# Side-chain replacements in a minibinder against a DUF3806 domain

The minibinder covers a surface of a DUF3806 domain-containing protein from Bacillota where an exposed strand edge meets a hydrophobic helix face and a basic patch. Every structure described here, and every gain, loss or neutral result, is a computational estimate rather than a measurement.

Target: MEIQNTAAKSCENLAATAVEYAASLGKVLDYTPASVSVLDEILQIYHEDIHHSEPTEDQVYSVALIFGAYLGECIRLSVPQDSGCQWVIVEGEPVLDQMGVRFGPVSKVYRRLTNCEEESLIPYFHVVAGFVRERPEFDS

Starting binder: MDRELEVSKFFDSIISDLEEKAKSSGGNSEEWKFLLASFRLSRKEIEEVLSKYKFSSLEELLSFFDIEVYPKQ

Folding the sequences together gives this model.
């Protein structure tokens, strides 16, 4: 019935942390669709560093939470607020839910960090934002 | 070369798979219909992904996009 929106607050805070991390790299994350390509550049930097720094899986996941929440906020903010797109927690991980179909930007970022075959978030963003409905920036 | 045709044919097979899931999934029929409509609306964007990456199934493609239909039973 009534859903606590604690996941949304957590993801909003995580996304704000992503903005701060980007600034420390001289990059600007401003929640626009165009910023998804900036995020992809940031993730490439982290991806290349994994072979050098050998972080634990938990450390990589922490980075994925931060930047995955940012990506999800870009998706959520790119569609009308009454579209029904909302953050929910599934097995401890924030995911976006639209009418019972769920999208995992945290998992997508994790795979971007760990799997070099996933080169770009831009097609992911455009497809998923379109799935969630209303894509005015996508068509322009 | 006929890569564009191969991508288009694979996309059509994905649509057929989604149509079958929308018919056969009792409690999840509406979720699969939503995905079917979404794939149709985003055909060009999805075909661009298909031209860059190799997929063998709907399940692989859904995994690439991190899409899940959660069972309601």

The binder's second helix lies across target residues Q98 to V101 and the hydrophobic pair V127 and F131. Its third helix and the following loop meet the target's Y124, K108 and R111, and a short binder strand pairs with the backbone of target R102.

Each variant is made from the template, the best design so far. Replaced residues always belong to the binder, and their contact partners to the target.

## 1. F34M and F65Y

F34, in the second helix, rests on Q98, M99 and V101, while F65, in the third, touches Y124 and V127. The variant is predicted to bind worse and has no reliable docking position. Losing a ring at 34 or burying a hydroxyl at 65 could be responsible.

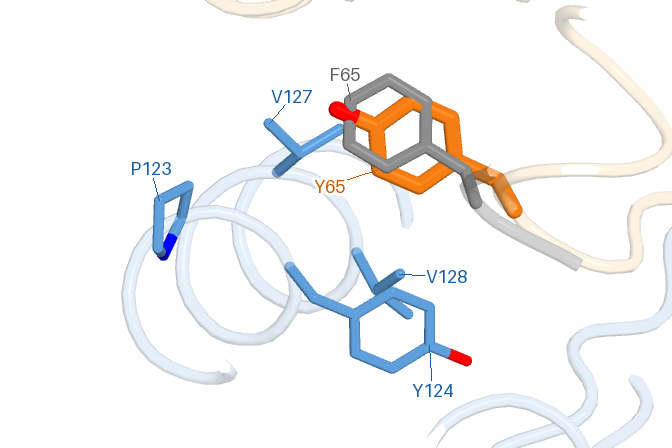
F65Y, with the old side chain gray, the new one orange, and target residues P123, Y124, V127 and V128 blue. Each close-up shows one of several predicted models, with close polar atoms joined by dashes; some don't hold up in repeat predictions, and the text doesn't count them.

## 2. F34R, E45D, F64M and E68K

F34 covers M99 and V101, E45 grazes V127, and F64 and E68 hydrogen-bond through their backbones to R111 and R102, respectively. This set comes out behind in the prediction, with its placement uncertain. Arginine at 34 plausibly suits the largely nonpolar patch poorly.

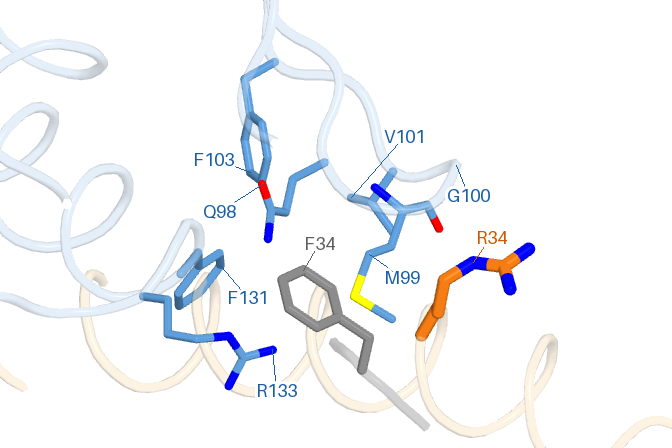
F34R, overlaid on the template's pose, near target Q98, M99 and V101.

## 3. L35W, I46G, I67E and E68Y

L35, I46 and the strand residue I67 surround target F131, and E68 pairs with R102. The replacements are predicted to destabilize the complex, and no trustworthy arrangement emerges. Added bulk, a cavity and a charge may each disturb this hydrophobic cluster.

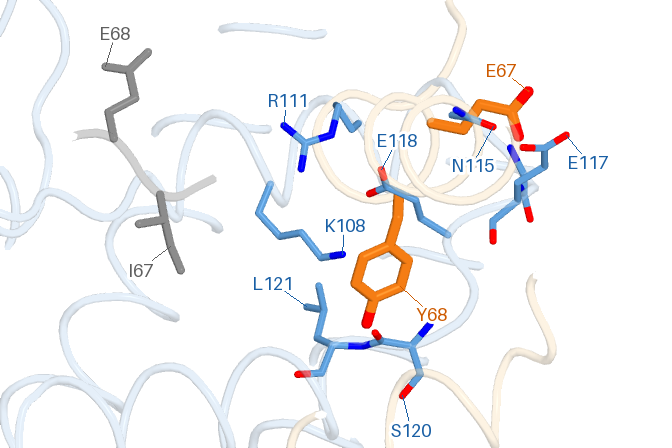
E68Y and I67E, overlaid on the template's pose, with target residues including K108, R111 and E118.

## 4. L35G and E68N

L35 spans V101 and F131, while E68 holds R102 backbone to backbone. Weaker binding is predicted, without a well-defined pose. Asparagine can still supply a backbone bond, so suspicion falls on glycine, which removes a hydrophobic side chain and tends to loosen helices.

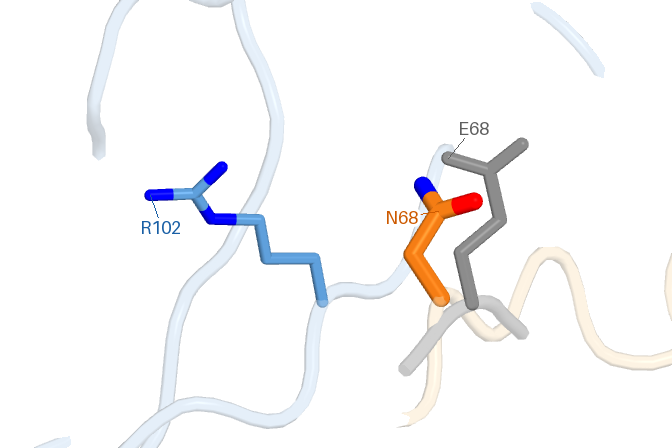
E68N beside target R102.

## 5. F64W and D66E

The backbone of F64 bonds to R111. D66, in the adjoining loop, hydrogen-bonds to G104, S107 and K108 and forms a salt bridge with R111. The pair is predicted to stabilize the complex greatly, and this variant becomes the template.

W64 lies against Y124 and directs its backbone bond to K108. E66 keeps the G104 bond and the salt bridge, trading the other hydrogen bonds for packing against K108. Binder Y70 also gains a backbone bond to G100. The larger ring and longer acid may seat this whole segment better, though their contributions cannot be separated.

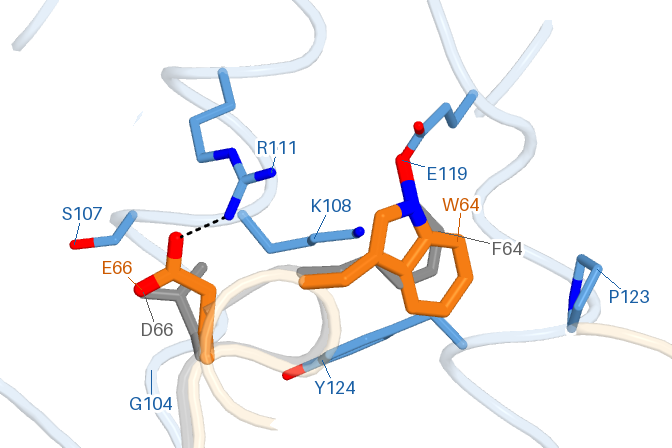
D66E and F64W among target G104, S107, K108, R111 and Y124.

## 6. S38F, W64Y, F65L and E66K

S38 touches F131, W64 and F65 share Y124, and E66 pairs with R111. The variant falls far behind in the prediction and cannot be placed reliably. Charge reversal at 66 is a likely cause, since lysine would face the positive K108 and R111.

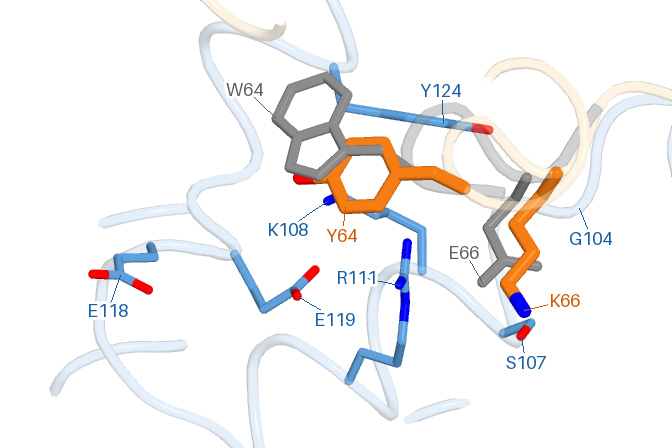
E66K and W64Y near target K108, R111 and Y124.

## 7. E31S and S63D

E31, early in the second helix, lies on G100 and V101; S63, in the third, bonds to R111 through its backbone. Predicted to bind more tightly, this variant becomes the template.

S31 stays against G100 and hydrogen-bonds to the M99 backbone, while D63 adds a salt bridge to its backbone bond with R111. A small polar residue probably fits the target loop well, and another acid complements the basic patch. Either could account for the gain.

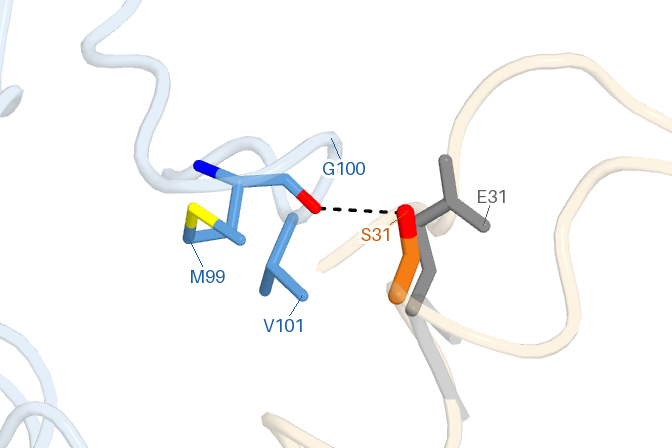
E31S beside target M99, G100 and V101.

## 8. E30R, L35K, W64Y and Y70Q

E30 has no lasting partner, L35 contacts V101 and F131, W64 bonds to K108, and Y70 meets G100 and R102. Much weaker binding is predicted, with no dependable pose. Burying lysine at 35 would be costly, although the other replacements may contribute.

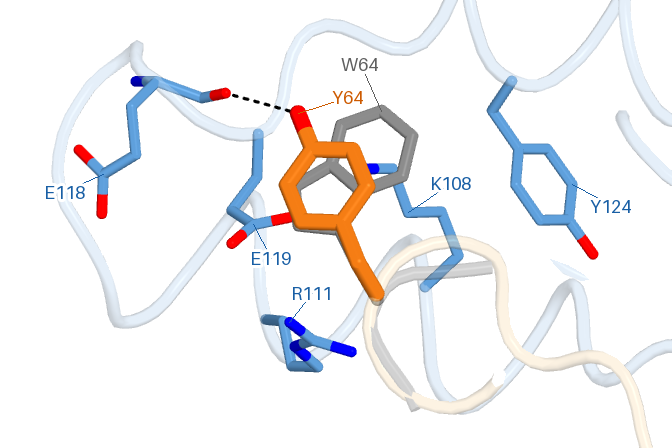
W64Y near target K108, R111 and Y124.

## 9. L5E, A37S, S38R and F65L

L5, in the first helix, makes no persistent target contact. A37 touches P136, S38 touches F131, and F65 sits on Y124 and V127. The variant comes out ahead in the prediction, and all four replacements enter the template.

Neither E5 nor S37 engages the target steadily. R38 lies against F131, and L65 retains only V127. Binder F34 loses a contact with P136, but E45 now reaches H126 and V127, and W64 reaches P123. The smaller leucine may let neighbouring residues settle closer, and arginine offers F131 more surface than serine does, but neither effect is isolated.

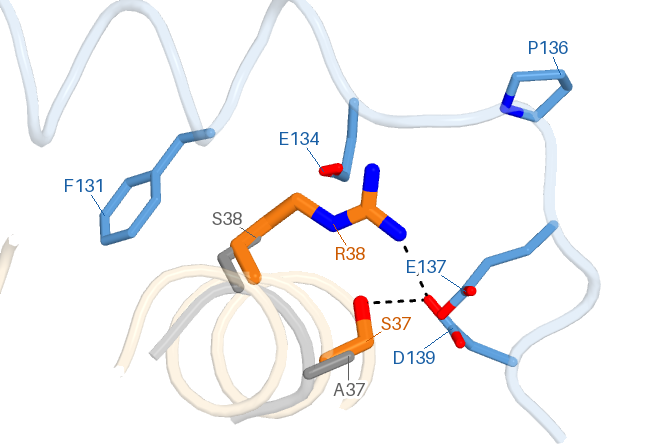
S38R and A37S with target F131, E134 and P136.

## 10. F34V, S42Q, I46V and E66A

F34 covers Q98, M99 and V101; S42 and I46 meet F131, with I46 also on V127; E66 bridges to R111. The prediction is for worse binding.

V34 exchanges Q98 for P136, Q42 adds G130, and V46 loses V127. A66 keeps its backbone bond to G104 but gives up S107, K108 and R111. The missing salt bridge and shorter side chain at 34 probably outweigh the added contacts.

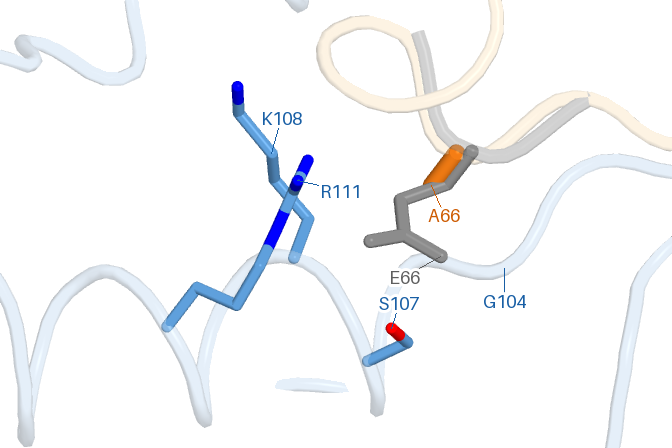
E66A with target G104, S107, K108 and R111.

## 11. F34M, L41I, D63S and Y70F

F34 occupies the patch around M99, the L41 backbone bonds to R135, D63 pairs with R111, and Y70 lies along G100 and R102. Together the replacements are predicted to destabilize the complex severely.

M34 touches only M99, I41 scarcely reaches R135, and S63 lacks the salt bridge, whereas F70 preserves the tyrosine's contacts. Binder E45 and V49 also lose their packing. The large penalty may reflect these losses accumulating.

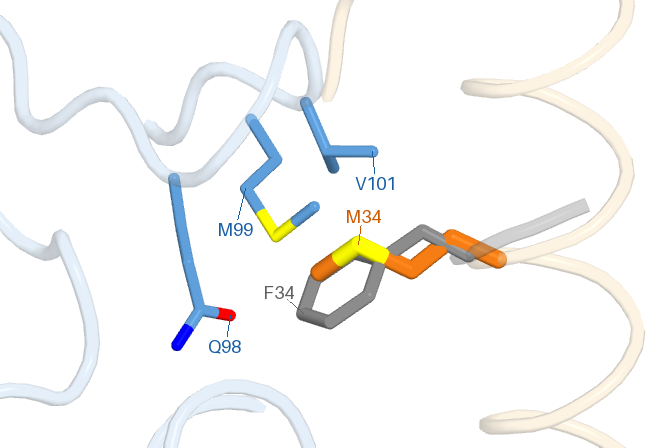
F34M against target Q98, M99 and V101.

## 12. R38E, S42F, K52M and E66S

R38 and S42 both contact F131, K52 brushes P123, and E66 engages the basic patch. This variant is predicted to bind more weakly.

E38 still touches F131, F42 adds G130 and R135, and M52 settles on P123. S66 hydrogen-bonds to R111 but leaves S107 and K108. Extra nonpolar contact apparently fails to compensate for the lost acid at 66, though charge reversal at 38 may also matter.

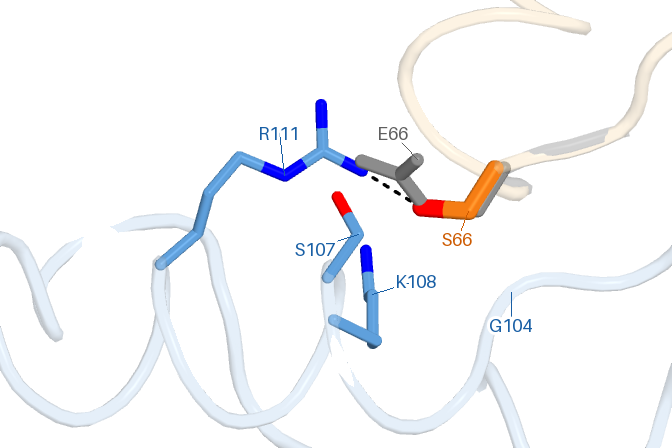
E66S with target G104, S107, K108 and R111.

## 13. F34V and Y53R

F34 lies over Q98, M99 and V101, and the loop residue Y53 only skims E119. The prediction puts the pair behind the template.

R53 forms a salt bridge with E119, and V34 swaps Q98 for F138. Binder E45 and I46 both lose V127, which suggests that valine, small and poorly suited to helices, alters how the second helix sits.

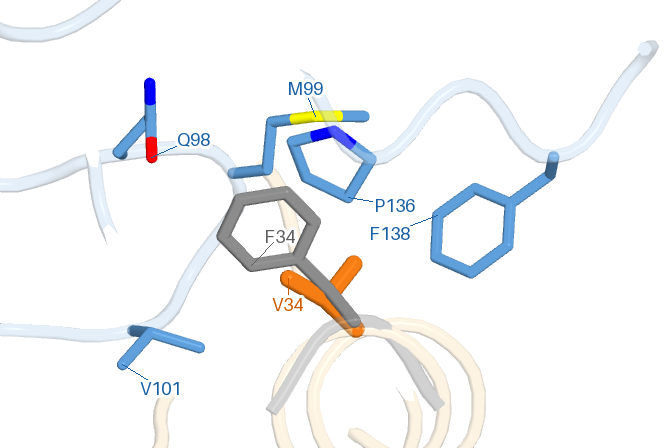
F34V among target Q98, M99, V101, P136 and F138.

## 14. L41G and Y70V

L41 and Y70 make backbone bonds to R135 and G100, respectively, and Y70 also leans on R102. Predicted binding is essentially unchanged, so the template stays.

G41 has no steady partner, and binder K72 loses M99, but V70 keeps both G100 and R102. The R135 bond and the ring at 70 therefore appear dispensable, unless opposing effects cancel.

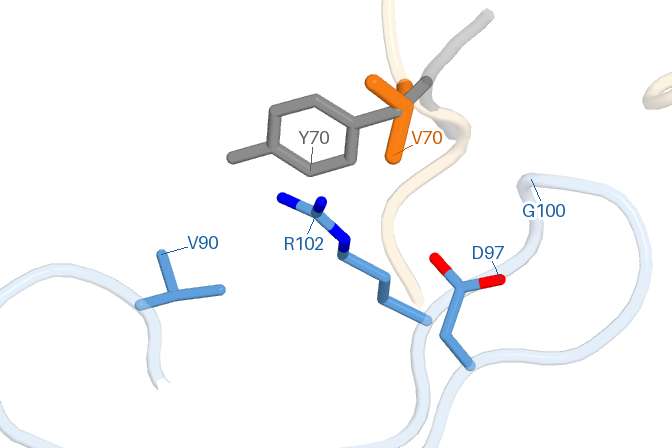
Y70V with target V90, D97, G100 and R102.

## 15. S42E and I46V

Both residues face F131 from the second helix, and I46 also touches V127. The variant comes out about level in the prediction and is not carried forward.

E42 adds G130 but approaches the like-charged E134, while V46 loses V127. Binder R38 gains hydrogen bonds to the backbones of F131 and E134, perhaps offsetting those costs.

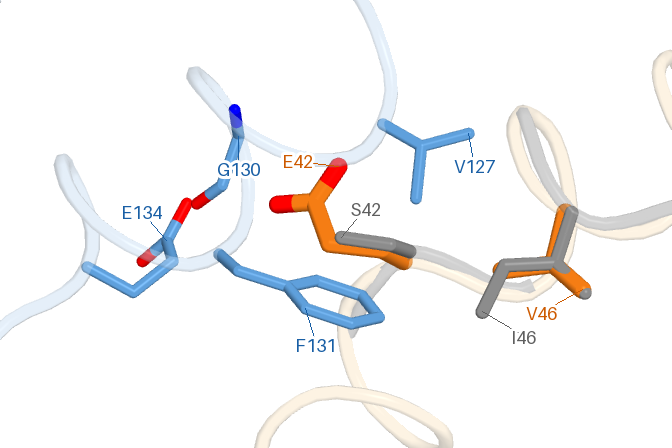
S42E and I46V near target V127, G130, F131 and E134.

## 16. L35G, E45S, L65Q and P71V

L35 sits on V101 and F131, E45 on H126 and V127, and L65 on V127; P71 hardly meets G100. Far worse binding is predicted, and the pose is unresolved. Replacing both leucines with glycine and a polar amide probably strips hydrophobic surface from the centre of the interface.

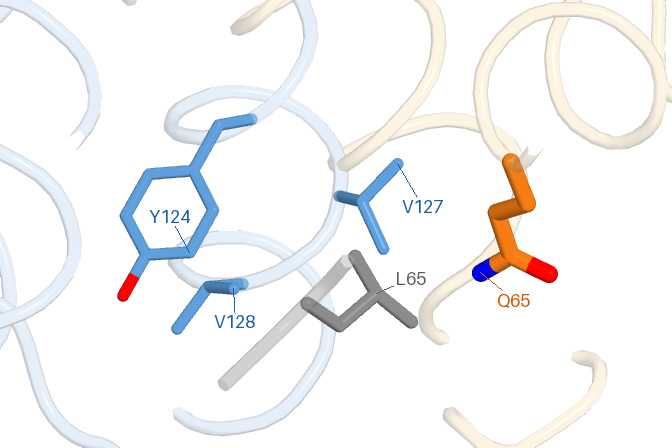
L65Q, overlaid on the template's pose, near target Y124, V127 and V128.

## 17. R38E, S42M, L65E and E66N

R38 and S42 adjoin F131, L65 covers V127, and E66 pairs with R111. The set is predicted to destabilize the complex strongly, leaving no credible binding geometry. A plausible reading is that charge arrives on a nonpolar surface at 65 and disappears at 66, where it has a partner.

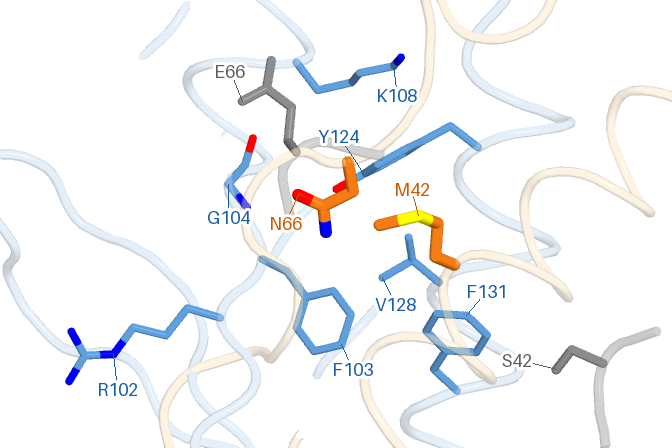
E66N and S42M, overlaid on the template's pose, with target residues including G104, K108 and F131.

## The final design and what the target favors

Variant 9 is the best design and is predicted to bind far better than the start. It carries L5E, E31S, A37S, S38R, S63D, F64W, F65L and D66E.

Final binder: MDREEEVSKFFDSIISDLEEKAKSSGGNSESWKFLLSRFRLSRKEIEEVLSKYKFSSLEELLDWLEIEVYPKQ

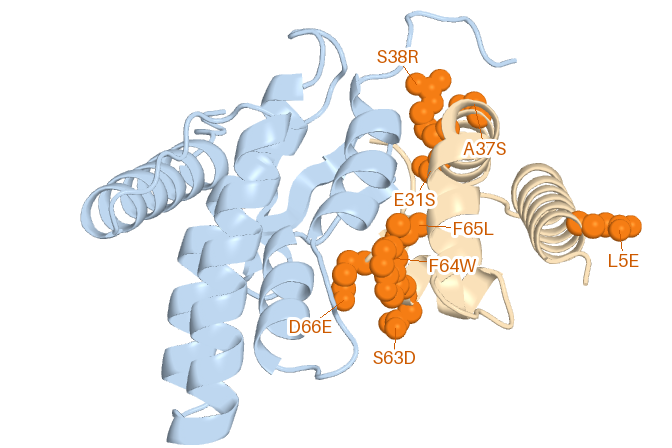
The final complex, with the target pale blue, the binder pale orange, and side chains that differ from the start as orange spheres.

Because every variant combines replacements, preferences at single positions are inferences. The predictions favor a hydrophobic centre: binder F34 and L35 over target V101, and binder L35, F39, I46 and I67 around target F131. Position 65 needs a nonpolar side chain against target V127, with leucine sufficient.

At the basic patch, the predictions favor aspartate at 63 and glutamate at 66, both paired with target R111, alongside tryptophan at 64 on target P123 and Y124. Serine at 31 and arginine at 38 also accompany gains. Binder positions 66, 68 and 70 hold the target's strand edge through backbone bonds, and positions 41, 42 and 70 seem to allow some variety, as does valine at 46.

The predictions argue against replacing F34, placing glycine or charge at 35, making 65 polar, or removing the acid at 66. In the variants tried, new contacts at the rim do not make up for such changes.